# Designing a minibinder against a DUF305 protein

The target is a DUF305 domain-containing protein from Pseudomonadota. Its binding site is a helical surface where nonpolar side chains lie among polar and charged ones.

Target sequence: MRIAIPLALSLFALASPAGAEGLHDHSAMAHASPAQASNPKATAFADQTSKAMERMHAGMMRAPTNGDPRHNFLSQMIPHHQGAVDMAKAALLATDDPEIRNLAQSIIVEQQYEIDLMTRLLAAKPQAAKAEIPQPKDSK

Starting minibinder: QTFAELFKEFRESEDEARAFFRKLIARARRRRAAGDDEGFEHTRRVLRDLAEAHPEVAREFADELRELL

Here is the predicted structure of the unmutated complex.
Amino acid sequence: MRIAIPLALSLFALASPAGAEGLHDHSAMAHASPAQASNPKATAFADQTSKAMERMHAGMMRAPTNGDPRHNFLSQMIPHHQGAVDMAKAALLATDDPEIRNLAQSIIVEQQYEIDLMTRLLAAKPQAAKAEIPQPKDSK
Amino acid sequence: QTFAELFKEFRESEDEARAFFRKLIARARRRRAAGDDEGFEHTRRVLRDLAEAHPEVAREFADELRELL
Repeated sequence: MRIAIPLALSLFALASPAGAEGLHDHSAMAHASPAQASNPKATAFADQTSKAMERMHAGMMRAPTNGDPRHNFLSQMIPHHQGAVDMAKAALLATDDPEIRNLAQSIIVEQQYEIDLMTRLLAAKPQAAKAEIPQPKDSK
Repeated sequence: QTFAELFKEFRESEDEARAFFRKLIARARRRRAAGDDEGFEHTRRVLRDLAEAHPEVAREFADELRELL
């Protein structure tokens, strides 16, 4: 009875096999390592970013598409941007690095603006002659 | 919803908020100069929300906020 004995092997080396197998089974790019498991912020960040990526991928896969690249770009880019916003929020909760926190805040506010803009453009009728958004017109 | 609740939850230090005020003020000025009215108005809203979350730091930028808001 090998392992058997069991539990010592089962509890840390082997009962943790779920941990080791989890590292292999989760093909996710970001696995929770032992160091991350002992750091609650790192564990929360890995979980939050994994969930953000899942929502992003699902939203992009379910995005309505048709034969118009303008429509398809908008409908797919909205959920992509939402994923970036979600990941930036996770970073703000996870790190005290002021440069990273400043960048994450900038990402959140700017990509939310772009989501709002793309949502409005998606609701508008296609205007093939005016693919560009009206440029600022300060000179008048 | 507003960004004010989010900025309060972030628990930024005053130095972090100060850096973000400078970034947003520069962005607002660029957008106004470029005639980007929608981007300018969006940046003004973010500045108002940041000032709500950090009123003491906002006072250090009173002249700029008076100009932009």

The binder has 69 residues, and every residue numbered 89 or higher below belongs to the target. All structures, contacts and binding changes are computed predictions rather than laboratory measurements. Each candidate is made from the current lead, the best design so far, and compared with it.

## Histidine in place of Lys23, lysine in place of Gly35

The binder's Lys23, in helix 2, hydrogen-bonds to the target's Asn102, while Gly35, in a loop, makes no lasting contact. The variant shows reduced predicted binding and is set aside.

His23 bonds to Ser106 instead, Lys35 stays unengaged, and Leu6 gains contact with Ile108. Losing the Asn102 bond may be the cost, although replacing a flexible loop glycine could also matter.

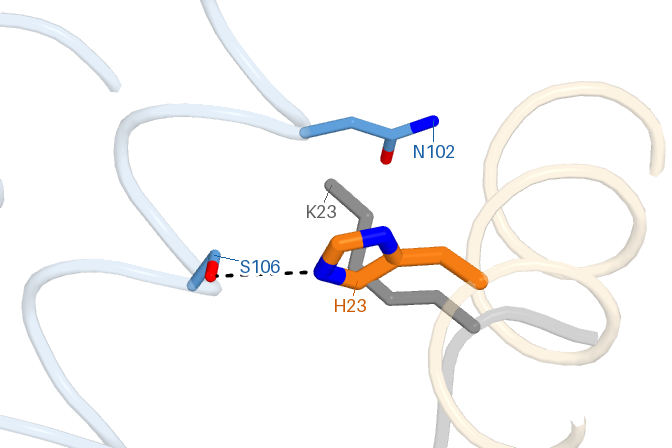
Histidine (orange) in place of Lys23 (gray), with target Asn102 and Ser106 in blue. Throughout, dashed lines are the polar contacts of just the one model drawn; the description keeps to bonds found in a majority of the models.

## Tyrosine in place of Gly39, arginine in place of Glu52

In helix 3, Gly39 hydrogen-bonds through its backbone to the target's Tyr113, and Glu52 has no steady partner. This pair likely makes a better binder, by prediction, and the candidate becomes the current lead.

Tyr39 lies against Tyr113 and Glu114 and hydrogen-bonds to the latter, while Glu38 gains a bond to Tyr113. Since Arg52 stays off the interface, the likelier contributor is the tyrosine, which supplies a ring and a hydroxyl where there was no side chain.

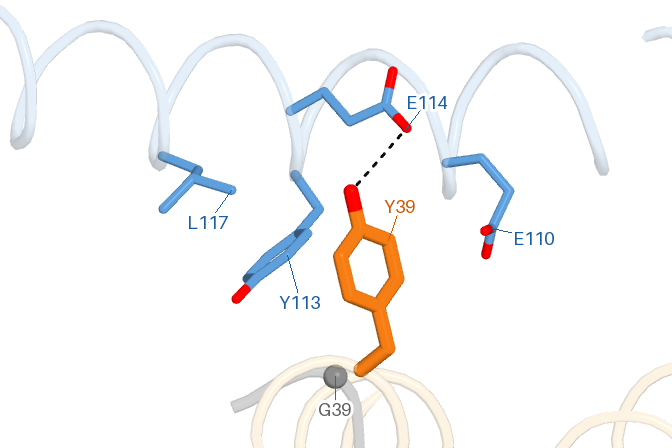
Tyrosine in place of Gly39, with target Tyr113, Glu114 and Leu117.

## Glutamine in place of Leu6, tyrosine in place of Phe7 and Glu16

In helix 1, Leu6 grazes Lys89 and Ile108, and Phe7 grazes Gln105 and Val109. Glu16, in helix 2, forms a salt bridge with Arg101. Applied to the current lead, these mutations strongly disfavor predicted binding and are dropped.

The binder can no longer be placed reliably. A neutral tyrosine cannot replace the charge pairing with Arg101, which is one plausible cause.

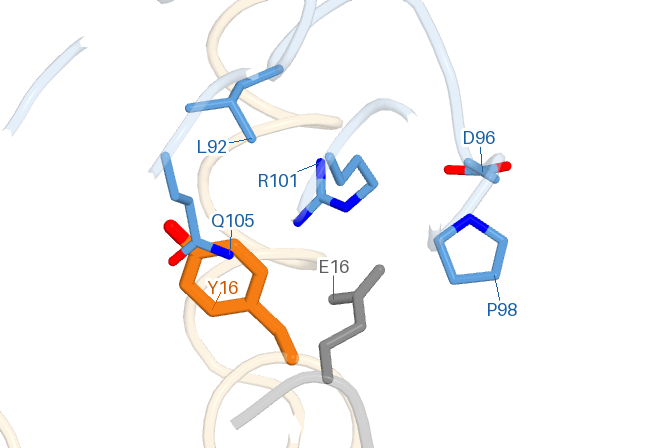
Tyrosine in place of Glu16, overlaid on the lead's pose, with target Pro98 and Arg101.

## Leucine in place of Phe20 and Arg27, arginine in place of Lys23

Along helix 2, Phe20 covers Gln105, Ser106 and Val109, Lys23 bonds to Asn102, and Arg27 bonds to Ser106 and pairs with Glu110. Note that predicted binding goes down sharply, so the lead stands.

No dependable arrangement emerges. Removing a broad ring and a salt bridge together probably undermines this face of the helix.

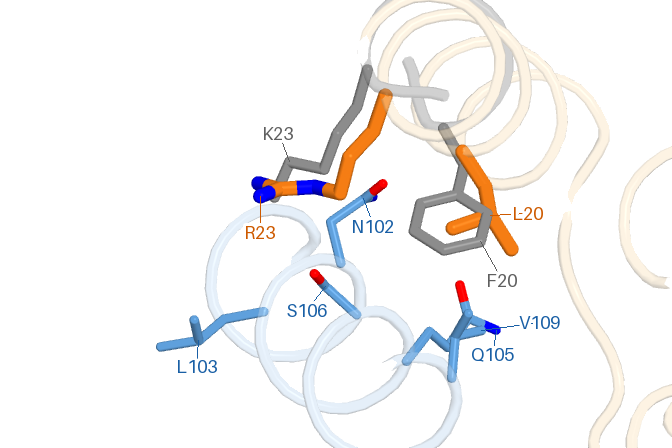
Leucine in place of Phe20 and arginine in place of Lys23, with target Asn102, Gln105 and Ser106.

## Leucine in place of Phe7, methionine in place of Glu12, threonine in place of Val46

Phe7 only brushes the target, the loop residue Glu12 hydrogen-bonds to Gln105, and Val46 rests on Val109. Under these mutations, modelled binding is better, and all three are carried forward.

Met12 lies against Gln105 without the hydrogen bond, Thr46 still meets Val109, and Leu7 has no steady contact. Elsewhere, Gln1 bonds to Lys89, Leu6 meets Ile108, and Phe10 trades contacts at Arg101, Gln105 and Ile108 for packing against Lys89. This resettling may explain the gain, but no single mutation can be credited.

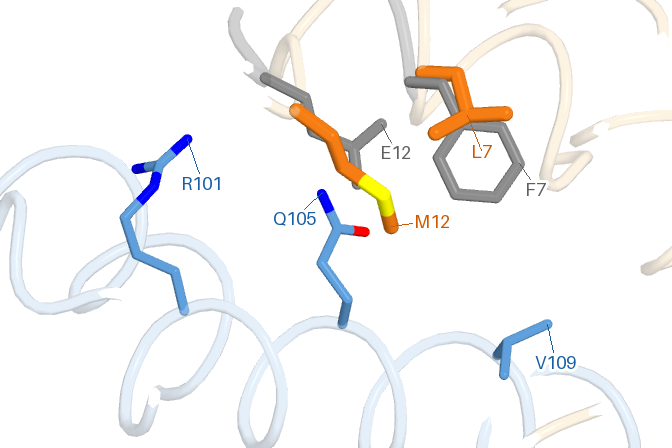
Methionine in place of Glu12 and leucine in place of Phe7, with target Gln105 and Val109.

## Lysine in place of Leu6, isoleucine in place of Arg27, phenylalanine in place of His42

Leu6 touches Ile108, and Arg27 holds Ser106 and Glu110. His42, in helix 3, sits against Val109 and Tyr113 and hydrogen-bonds to Glu110. The variant's affinity is estimated to be far lower than that of the current lead, which stays.

Its placement is uncertain. Two polar partners of Glu110 become nonpolar, perhaps leaving that charge poorly satisfied.

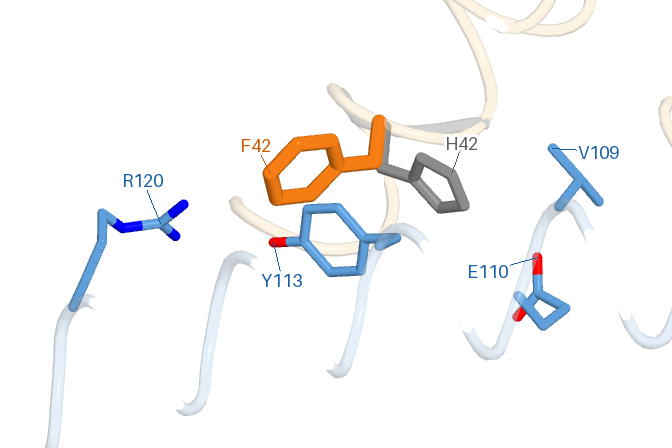
Phenylalanine in place of His42, overlaid on the lead's pose, with target Val109, Glu110 and Tyr113.

## Isoleucine in place of Leu6, leucine in place of Phe20, glutamate in place of Arg45

Leu6 meets Ile108, Phe20 covers Gln105 and Ser106, and Arg45 skims Tyr113. The variant shows greatly reduced predicted binding and is discarded.

There is no trustworthy complex to inspect. Leucine keeps position 20 nonpolar but may be a poor substitute for a flat ring, and the charge reversal at 45 could also contribute.

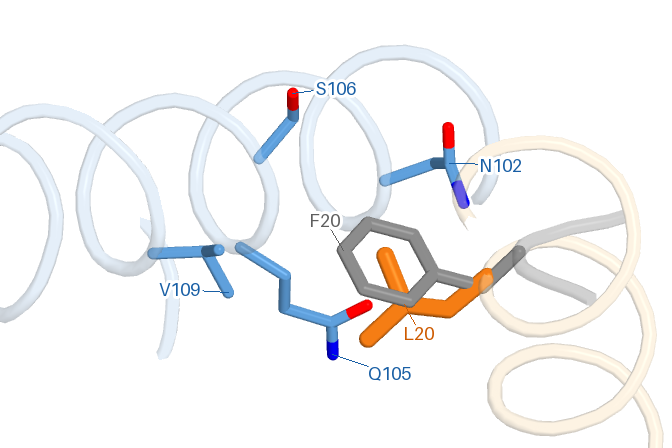
Leucine in place of Phe20, with target Gln105, Ser106 and Val109.

## Tryptophan in place of Phe10 and Arg11, glutamine in place of Phe20

Phe10 nestles against Lys89, Leu92 and Leu93, its loop neighbor Arg11 makes a backbone hydrogen bond to Arg101, and Phe20 covers Gln105 and Ser106. The prediction is a much poorer binder than the current lead, which is retained.

The binder finds no clear position. Adjacent tryptophans may crowd the loop, while glutamine removes the aromatic surface at 20.

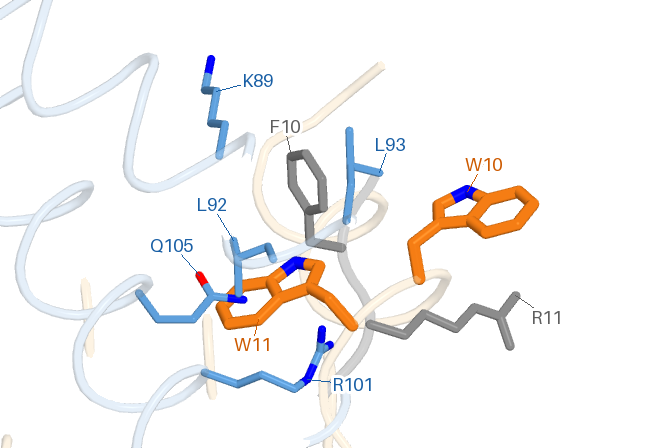
Tryptophan in place of Phe10 and Arg11, overlaid on the lead's pose, with target Leu92, Leu93 and Arg101.

## Tyrosine in place of Glu38 and Arg45, methionine in place of His42

All three original residues touch Tyr113, Arg45 only lightly. Glu38 also pairs with Arg120, and His42 bonds to Glu110. Applied to the current lead, the mutations heavily disfavor computed binding and are not kept.

The docking is unresolved. Added bulk around Tyr113 apparently cannot make up for the polar links to Arg120 and Glu110.

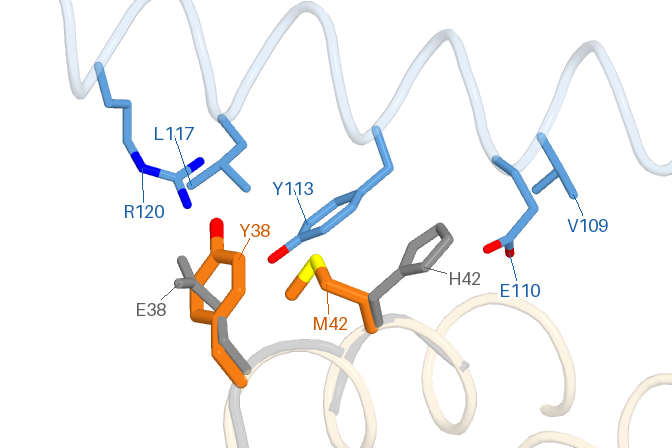
Tyrosine in place of Glu38 and methionine in place of His42, overlaid on the lead's pose, with target Glu110, Tyr113 and Arg120.

## Asparagine in place of Met12, tyrosine in place of Glu16

Met12 rests on Gln105, while Glu16 pairs with Arg101 and also contacts Pro98 and Asn102. Note that expected binding drops steeply, leaving the lead unchanged.

No reliable binding mode appears. This second loss with Tyr16 points toward the Arg101 salt bridge, though neither candidate isolates it.

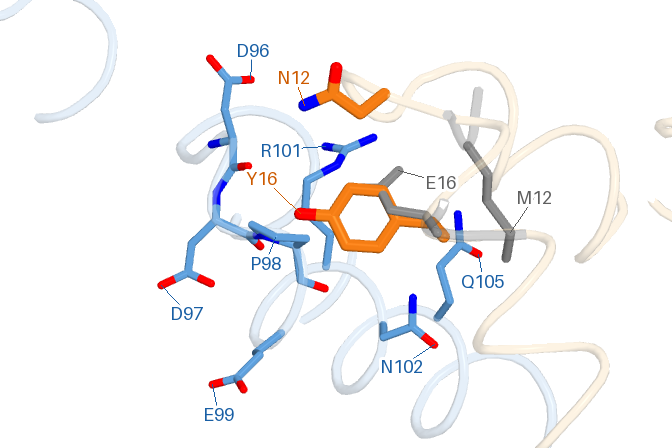
Tyrosine in place of Glu16 and asparagine in place of Met12, overlaid on the lead's pose, with target Arg101 and Gln105.

## Threonine in place of Leu6, proline in place of Arg11, alanine in place of Glu56

Leu6 touches Ile108, the backbone of Arg11 bonds to Arg101, and Glu56, in helix 4, has no steady target contact. Under these mutations, predicted binding is better, and the candidate becomes the current lead.

Thr6 keeps the Ile108 contact, Pro11 only grazes Arg101, and Ala56 remains unengaged. The contacts do not explain the gain. Proline may stiffen the loop, or removing a positive charge near Arg101 may help.

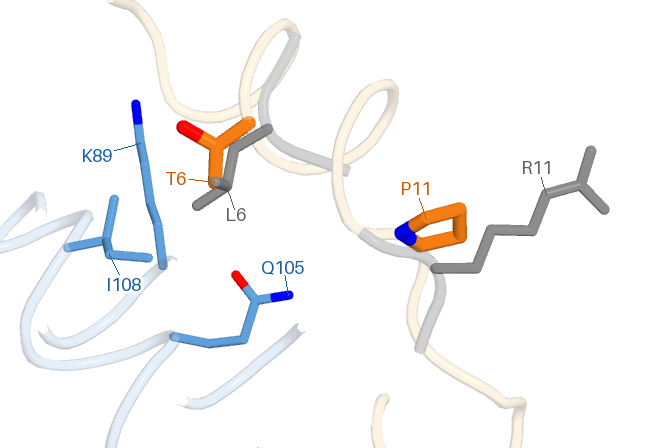
Threonine in place of Leu6 and proline in place of Arg11, with target Lys89, Gln105 and Ile108.

## Glutamine in place of Met12, lysine in place of Arg27, phenylalanine in place of Glu38

Met12 meets Gln105, Arg27 holds Ser106 and Glu110, and Glu38 holds Tyr113 and Arg120. Affinity is estimated to be far below that of the current lead, so the candidate is dropped.

The binder shifts. Gln12 bonds to Arg101 and Gln105, and Phe3 gains contacts around Tyr113, but Phe10 leaves Leu93. Lys27 keeps the Glu110 salt bridge without the Ser106 bond, and Phe38 loses hold of the target. The new contacts seem not to repay those lost.

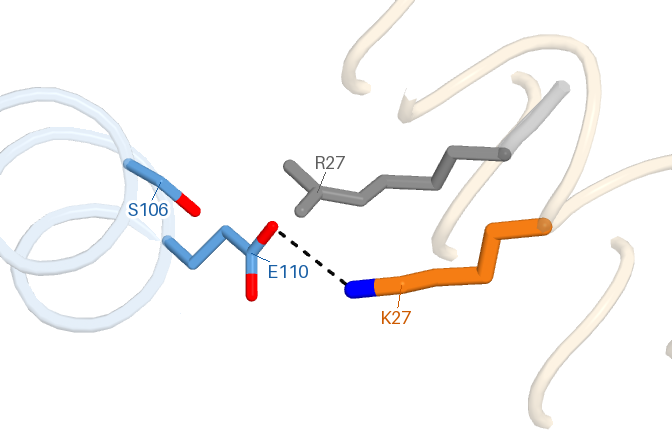
Lysine in place of Arg27, with target Ser106 and Glu110.

## Arginine in place of Lys23, leucine in place of Glu38, glutamate in place of His42

Lys23 bonds to Asn102, Glu38 to Tyr113 and Arg120, and His42 to Glu110. The variant shows reduced modelled binding and is not adopted.

Arg23 preserves the Asn102 bond and touches Ser106, so the trouble probably lies in helix 3. There Leu38 hardly reaches Tyr113, Glu42 retains only Tyr113, and Tyr39 loses contact with Leu117. Glu42 may also repel the target's Glu110.

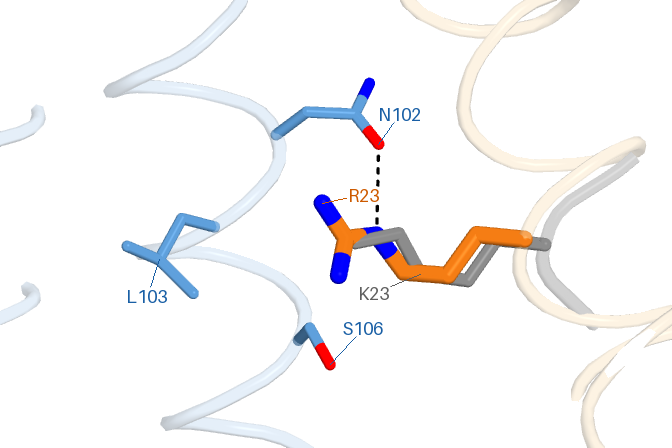
Arginine in place of Lys23, with target Asn102 and Ser106.

## Threonine in place of Glu16, leucine in place of Phe20, glutamate in place of Arg27

Glu16 and Arg27 form salt bridges with Arg101 and Glu110, and between them Phe20 covers Gln105 and Ser106. This combination is predicted to be a far poorer binder, and the lead holds.

No convincing complex results. Helix 2 probably suffers from giving up both charge pairs and its ring while presenting a like charge to Glu110.

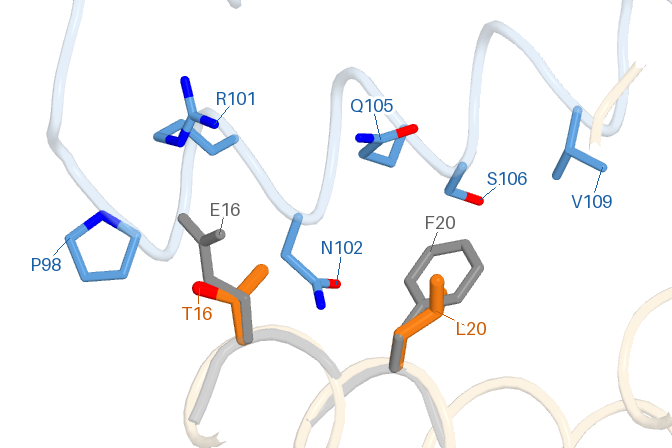
Leucine in place of Phe20 and threonine in place of Glu16, overlaid on the lead's pose, with target Arg101, Gln105 and Ser106.

## Histidine in place of Gln1, tyrosine in place of Met12, glycine in place of Arg27

Gln1 bonds to Lys89 and touches Gln112, Met12 meets Gln105, and Arg27 holds Ser106 and Glu110. Applied to the current lead, the mutations strongly disfavor predicted binding and are left behind.

The binder's position is undetermined. Glycine is a reasonable suspect, since it removes the charged side chain and tends to destabilize helices.

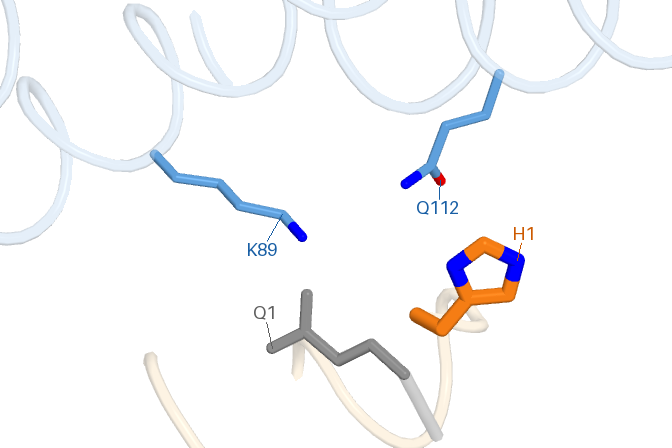
Histidine in place of Gln1, with target Lys89 and Gln112.

## Tryptophan in place of Phe10, lysine in place of Phe20, phenylalanine in place of Arg45

Phe10 sits against Lys89, Leu92 and Leu93, Phe20 covers Gln105 and Ser106, and Arg45 skims Tyr113. Note that computed binding falls a long way, so the lead is kept.

No credible placement is found. Tryptophan may be too large at 10, and lysine may bury a charge at 20.

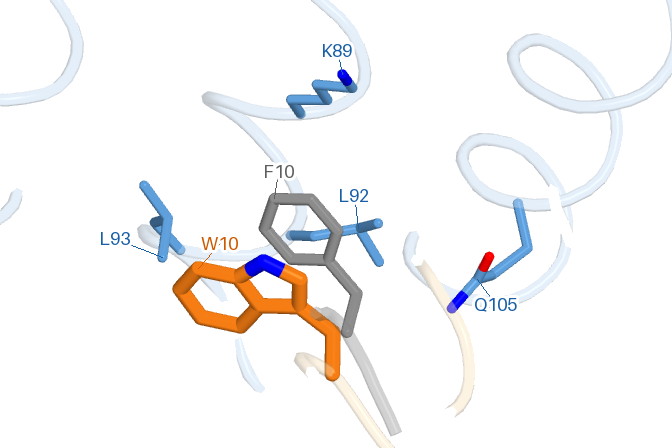
Tryptophan in place of Phe10, overlaid on the lead's pose, with target Lys89, Leu92 and Leu93.

## Glycine in place of Phe10, histidine in place of Met12, tryptophan in place of Thr46

Phe10 occupies the patch around Leu92, Met12 meets Gln105, and Thr46 rests on Val109. Under these mutations, predicted binding is much worse, and the lead stays.

The complex is too uncertain to read. Glycine presumably leaves the leucine patch uncovered, and tryptophan may not fit against Val109.

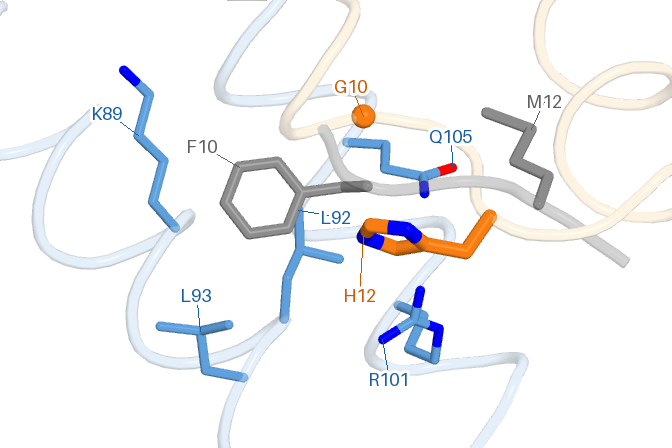
Glycine in place of Phe10 and histidine in place of Met12, with target Leu92, Leu93 and Gln105.

## The resulting design

The best design overall is the candidate that introduces Thr6, Pro11 and Ala56, carrying Leu7, Met12, Tyr39, Thr46 and Arg52 from earlier leads. Its interface is modelled with confidence, and its predicted binding is far better than that of the start.

Final sequence: QTFAETLKEFPMSEDEARAFFRKLIARARRRRAAGDDEYFEHTRRTLRDLARAHPAVAREFADELRELL

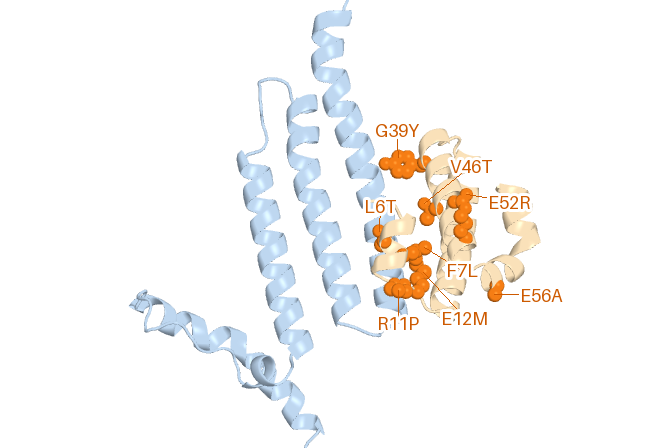
The final complex, with the target pale blue, the binder pale orange and side chains that differ from the start as orange spheres.

## What this target wants from a binder

The predictions favor complementary charges along the site: the binder's Glu16 facing Arg101, Arg27 and Arg31 facing Glu110, and Glu38 facing Arg120. Hydrogen bonds from Lys23 to Asn102, Arg27 to Ser106 and His42 to Glu110 support these pairs.

They also favor rings for packing, with Phe10 against Leu92 and Leu93, Phe20 across Gln105 and Ser106, and Tyr39 against Tyr113, Glu114 and Leu117. Phe3 and His42 help cover Val109. Threonine is enough at positions 6 and 46, and the loop accommodates proline at 11 and methionine at 12.

The predictions discourage exchanging the salt bridges for nonpolar bulk, placing acids near Glu110, and replacing Phe10, Phe20 or His42. Even similar residues, such as leucine at 20 or lysine at 27, appear only in candidates with much poorer predicted binding. Because every candidate combines mutations, each preference at a single position remains an inference.